Student: The target is beta-L-arabinobiosidase (HypBA2) from Bifidobacterium longum subsp. longum, possibly just one domain, and the site spans strands and neighbouring loops.

The target sequence is: TNVDSASKSTTNVAKDADVTGTTYAEKDTNYPAKNAVDGKTVMESFWGTKGSENKTDTLNIKFKDGKQKIDDIRLYFYQSSSSQTISGYAEPANYKLEYQKDDGTWAPIADQVRTPNYAGANYNRIQFTPVETTTIRVTFTPQAGMAVGVKEIEAYNT

The starting antibody Fv, numbered sequentially along each chain, is: VH: QVQLVQSGAEVKKPGASVKVSCKAFGYTFTGHYLHWVRQAPGQGLEWVGWINPNSGDTNYAQKFQGRVTMTRDTSISTAYMELSRLRSDDTAVYYCARVRWGYDSFDIWGQGTMVTVSS VL: DIQMTQSPSSVSASVGDRVTIACRASQSISSYLNWYQQRPGKAPQLLIYAASSLQSGVPSRFSGSGSGTDFTLTINSLQPEDFATYYCQQSYYTPWTFGGGTKLEIK

Tutor: All structures and binding effects here are predicted rather than measured. Each round changes the template, the best design so far. The starting antibody has no reliable binding pose.

Student: Determine whether binding rises after VH V99L and S105A.

Tutor: No, predicted binding stays equally poor. These CDR-H3 changes enlarge a hydrophobic side chain and remove a hydroxyl, but no dependable pose emerges.

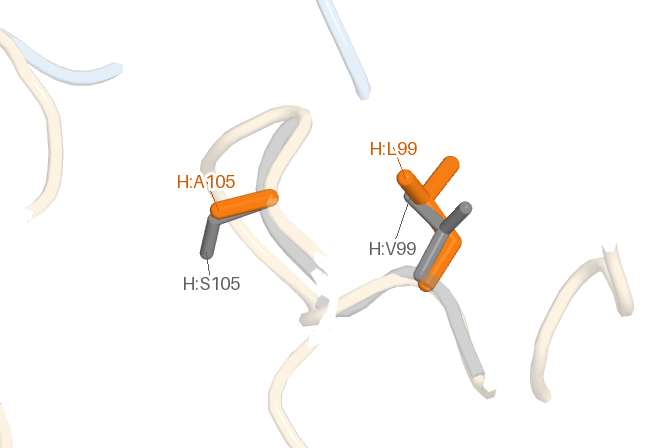
VH V99L and S105A, with old side chains gray and new ones orange; target residues, otherwise blue, are too distant to appear. The close-ups each come from a single predicted structure, whose polar contacts are dashed; the text counts only contacts that most of the models share.

Student: Would the VH S105Y variant bind more weakly than the template, or more strongly?

Tutor: Probably neither. With an aromatic ring at this CDR-H3 position, the predicted placement remains uncertain.

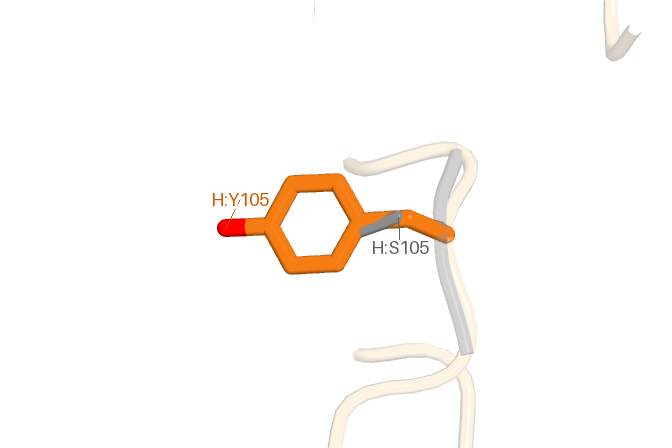
VH S105Y, with no target residue near enough to draw.

Student: Does binding get worse or better with VL S30Y and S31M?

Tutor: Most likely neither. Replacing two small CDR-L1 serines adds hydrophobic surface, yet yields no trustworthy modelled interface.

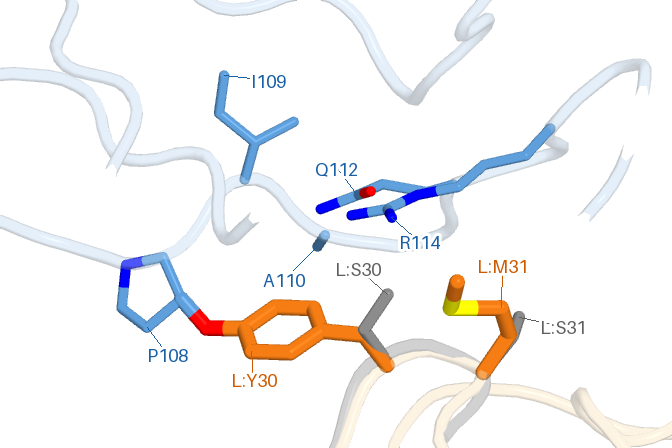
VL S30Y and S31M beside target Pro108, Ile109, Ala110, Gln112 and Arg114.

Student: Say what VH V99E and S105A do to the interaction.

Tutor: Nothing notable is predicted. A more acidic CDR-H3 still leaves the pose unresolved, so the starting design remains the template.

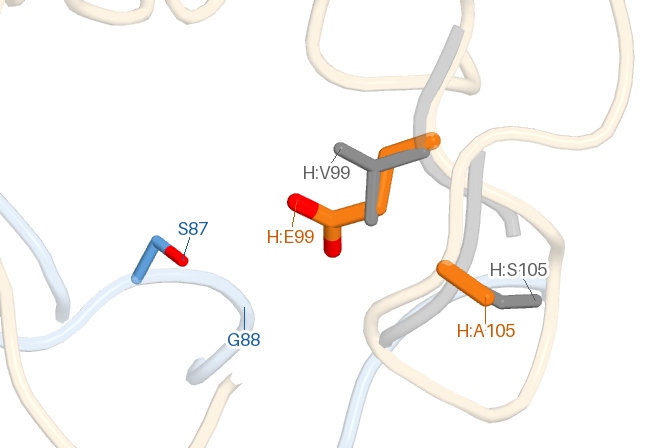
VH V99E and S105A near target Ser87 and Gly88.

Student: Does binding rise after VH D104E and S105A?

Tutor: Yes, predicted binding rises sharply, and both changes enter the template. The antibody now has a defined pose, although neither CDR-H3 residue touches the target consistently, so their contacts don't explain the gain. The longer acid and the alanine may favor a different loop shape.

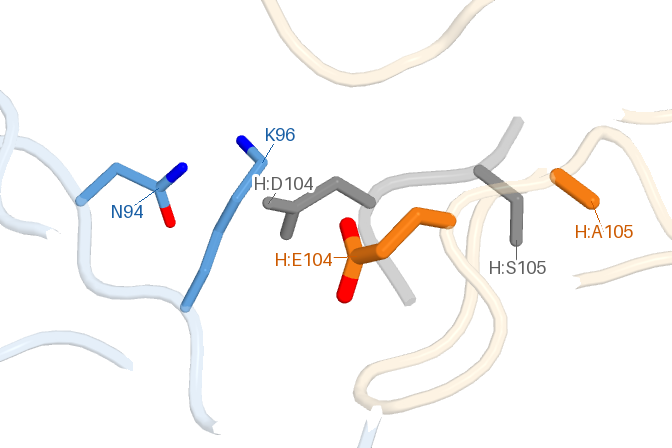
VH D104E and S105A with target Asn94 and Lys96.

Student: Would VH Y33A with E104D bind more weakly or more strongly?

Tutor: Far more weakly, by prediction, with no settled pose. VH Tyr33 in CDR-H1 hydrogen-bonds to the backbone of target Ala93, which alanine's side chain cannot do. VH Glu104 is also shortened, so either change could be responsible.

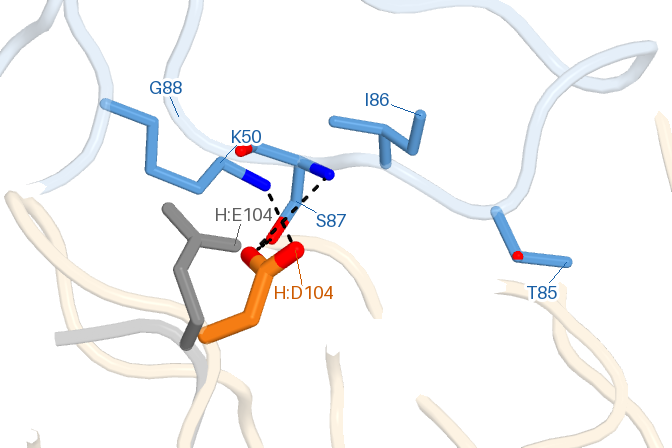
VH E104D with target Lys50 and Thr85 through Gly88.

Student: Can you tell me whether binding gets worse or better with VH S55Y and E104D?

Tutor: Much worse, most likely, as the modelled pose becomes unreliable. VH Ser55 in CDR-H2 has no lasting contact to lose, so the added bulk or the shorter acid may act indirectly.

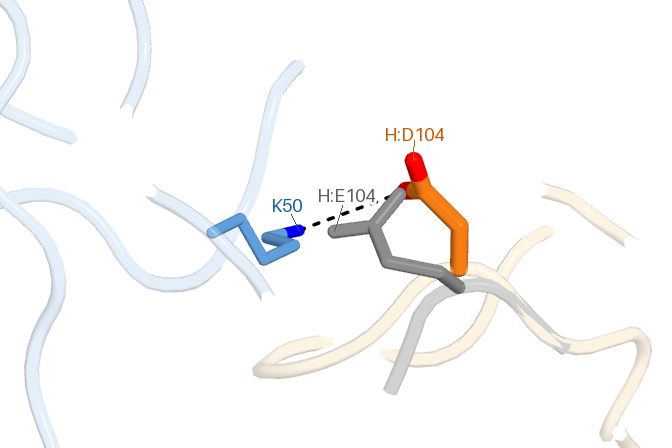
VH E104D near target Lys50.

Student: What do VH Y33W and E104D do to the interaction?

Tutor: They are predicted to loosen it greatly, leaving no clear pose. Tryptophan is aromatic but lacks tyrosine's hydroxyl for bonding to target Ala93. These three losses share VH E104D, which casts suspicion on it without isolating it.

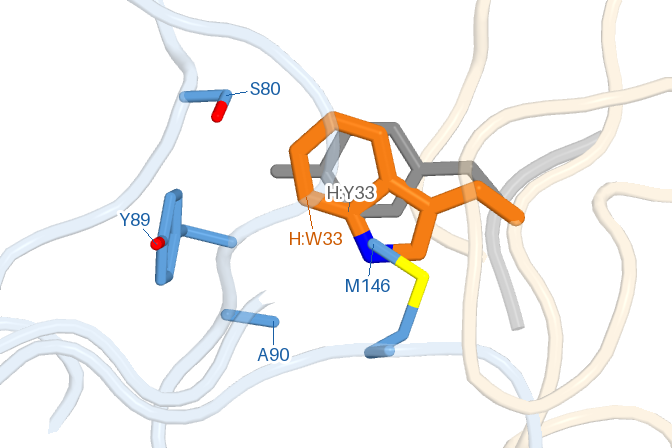
VH Y33W with target Ser80, Tyr89, Ala90 and Met146.

Student: Determine whether binding rises after VH Y33A with VL S53R and T94Y.

Tutor: No, computed binding falls steeply, and the pose is uncertain even with VH Glu104 retained. In the template, VH Tyr33 bonds to target Ala93, the backbone of VL Thr94 bonds to target Lys55, and VL Ser53 makes no stable contact. Removing one ring, adding another or introducing charge could each contribute.

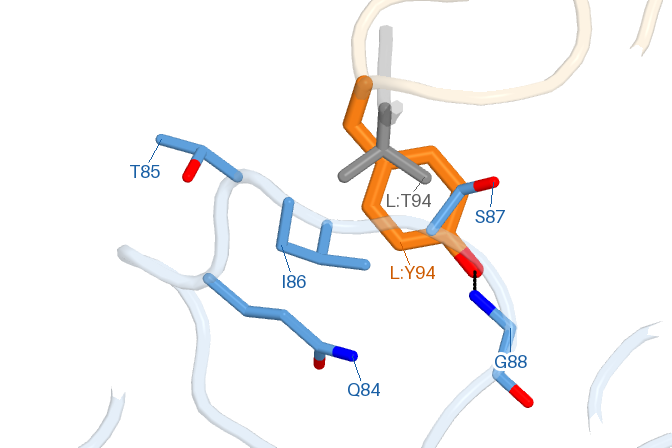
VL T94Y beside target Gln84 through Gly88.

Student: Would VL Y92W bind more weakly than the template, or more strongly?

Tutor: More strongly, the prediction says, and it joins the template. Tyrosine at this CDR-L3 position rests against target Lys96, while tryptophan reaches both Lys96 and Thr139, so its broader ring plausibly covers more of the strand surface. VH Arg100 also gains a salt bridge to target Asp111.

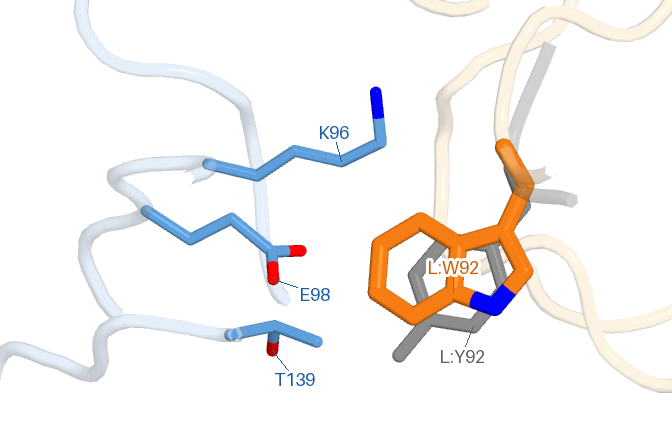
VL Y92W with target Lys96, Glu98 and Thr139.

Student: Is binding worse or better with VH D57N and W101E plus VL W96Y?

Tutor: Much better, as modelled, and all three carry forward. VH Asn57 in CDR-H2 hydrogen-bonds to target Gln143, and VL Tyr96 in CDR-L3 to target Asn94, where neither predecessor holds a contact. Their amide and hydroxyl can both donate and accept hydrogen bonds, which may suit those target amides. VH Glu101 keeps tryptophan's packing against target Asn117 and Tyr118, but not Arg114.

Elsewhere, VH His32 bonds to target Asn117, and VH Tyr33 and Trp50 settle against target Ala93. The recent salt bridge disappears, as does a bond from VL Ser31 to the backbone of target Trp106. No single change can take the credit.

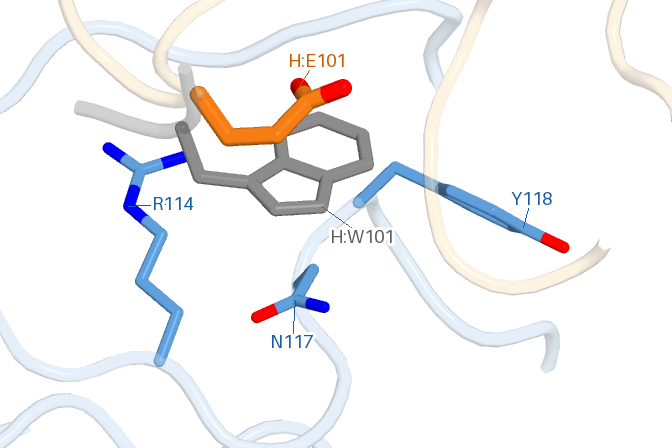
VH W101E with target Arg114, Asn117 and Tyr118.

Student: Say what VH G102A does to the interaction.

Tutor: Nothing notable; it is expected to hold, and the template stays. This CDR-H3 glycine only grazes target Tyr95, Lys96 and Arg114, whereas alanine presses against Gln112 and Arg114. However, VH Asn57 loses its packing with target Gln143, and VL Thr94 its bond to target Lys55, perhaps cancelling the gain.

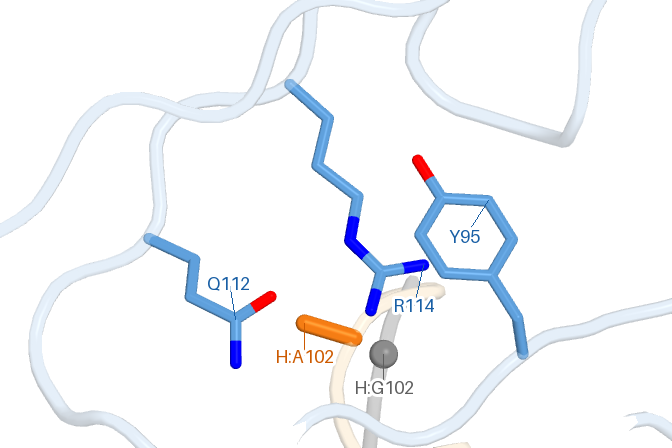
VH G102A with target Tyr95, Gln112 and Arg114.

Student: Does binding rise after VH E101H and E104D?

Tutor: No, it is predicted to fall. VH His101 touches more of the target, bonding to Arg114 and the Ala119 backbone, and VH Asp104 trades packing against target Asn94 for a salt bridge to Lys96. VH Tyr33 and Asn54 gain bonds too. Yet VH Thr30, Gly31 and His32 lose their bonds to target Asn117 and Tyr118, suggesting that this CDR-H1 grip outweighs the additions.

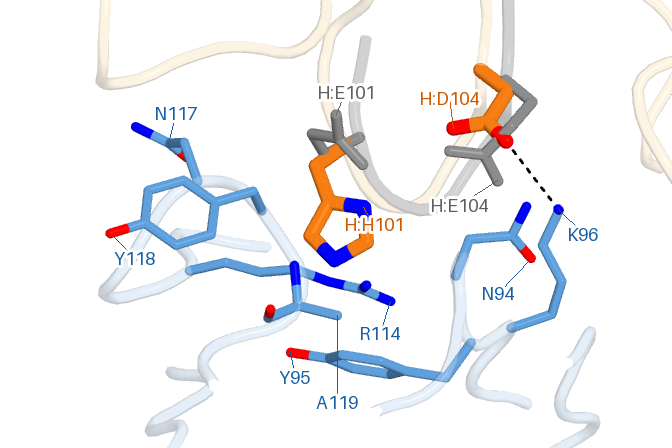
VH E101H and E104D with target Asn94, Lys96, Arg114 and Asn117 through Ala119.

Student: Would VH E101H alone bind more weakly or more strongly?

Tutor: Probably neither; predicted binding is roughly equal, and the template stands. Histidine lies against target Asn117 and Tyr118 as glutamate does, though VH Asn57 loses its packing with target Gln143. This points to VH E104D as the liability in the previous round, at least alongside histidine.

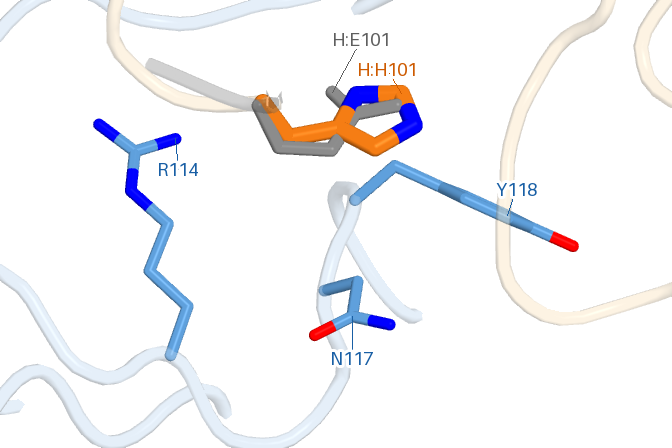
VH E101H with target Arg114, Asn117 and Tyr118.

Student: Does binding get worse or better with VH G31N and T58V plus VL A50M?

Tutor: Worse, by prediction. Each position keeps its contact: VH Asn31 bonds through its backbone to target Asn117, VH Val58 brushes target Ala144, and VL Met50 meets target Pro108. Although VH Tyr33 regains its bond to target Ala93, VH Asn57 and VL Tyr32 lose packing against target Gln143 and Pro108 respectively, and VL Ser91 loses its bond to target Lys96. Extra bulk may displace these neighbours.

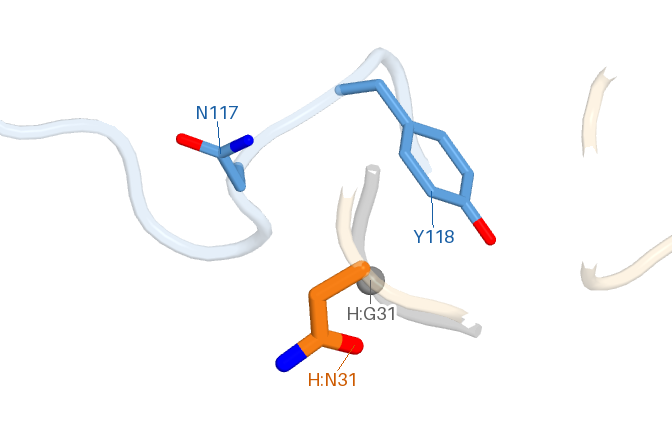
VH G31N with target Asn117 and Tyr118.

Student: Which design is best overall?

Tutor: The one carrying VH D57N, W101E, D104E and S105A with VL Y92W and W96Y. It has a confidently modelled interface and is predicted to bind far better than the start.

Its sequence is: VH: QVQLVQSGAEVKKPGASVKVSCKAFGYTFTGHYLHWVRQAPGQGLEWVGWINPNSGNTNYAQKFQGRVTMTRDTSISTAYMELSRLRSDDTAVYYCARVREGYEAFDIWGQGTMVTVSS VL: DIQMTQSPSSVSASVGDRVTIACRASQSISSYLNWYQQRPGKAPQLLIYAASSLQSGVPSRFSGSGSGTDFTLTINSLQPEDFATYYCQQSWYTPYTFGGGTKLEIK

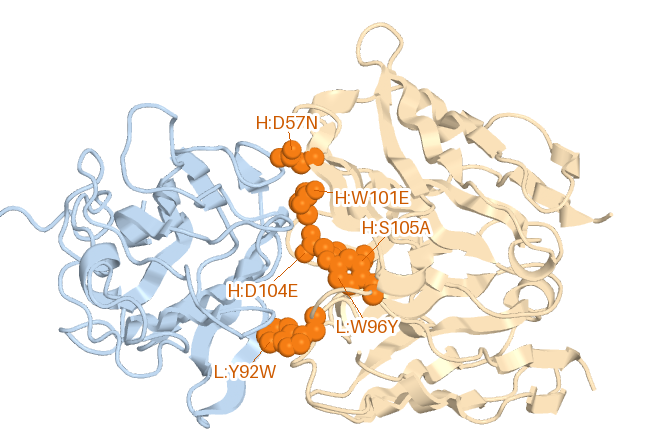
The final complex, with the target pale blue, the binder pale orange and changed side chains as orange spheres.

Student: What does this target want from a binder?

Tutor: The predictions favor aromatic packing surrounded by hydrogen bonds. VL Trp92 covers target Lys96 and Thr139, VL Tyr32 covers Lys96, Glu98 and Pro108, VH Tyr33 and Trp50 meet target Ala93, and VH Tyr103 meets target Gln112. Neutral polar side chains, VH Asn57 and VL Tyr96, pair with target Gln143 and Asn94, while CDR-H1 and VH Asn52 hold target Asn117 and Tyr118.

They also favor VH Glu104 alongside Ala105, and tolerate glutamate or histidine at VH 101. They argue against aspartate at VH 104 and, less certainly, against replacing VH Tyr33 or enlarging VH Gly31 and VL Ala50. New contacts appear to offer little when they cost the CDR-H1 hydrogen bonds.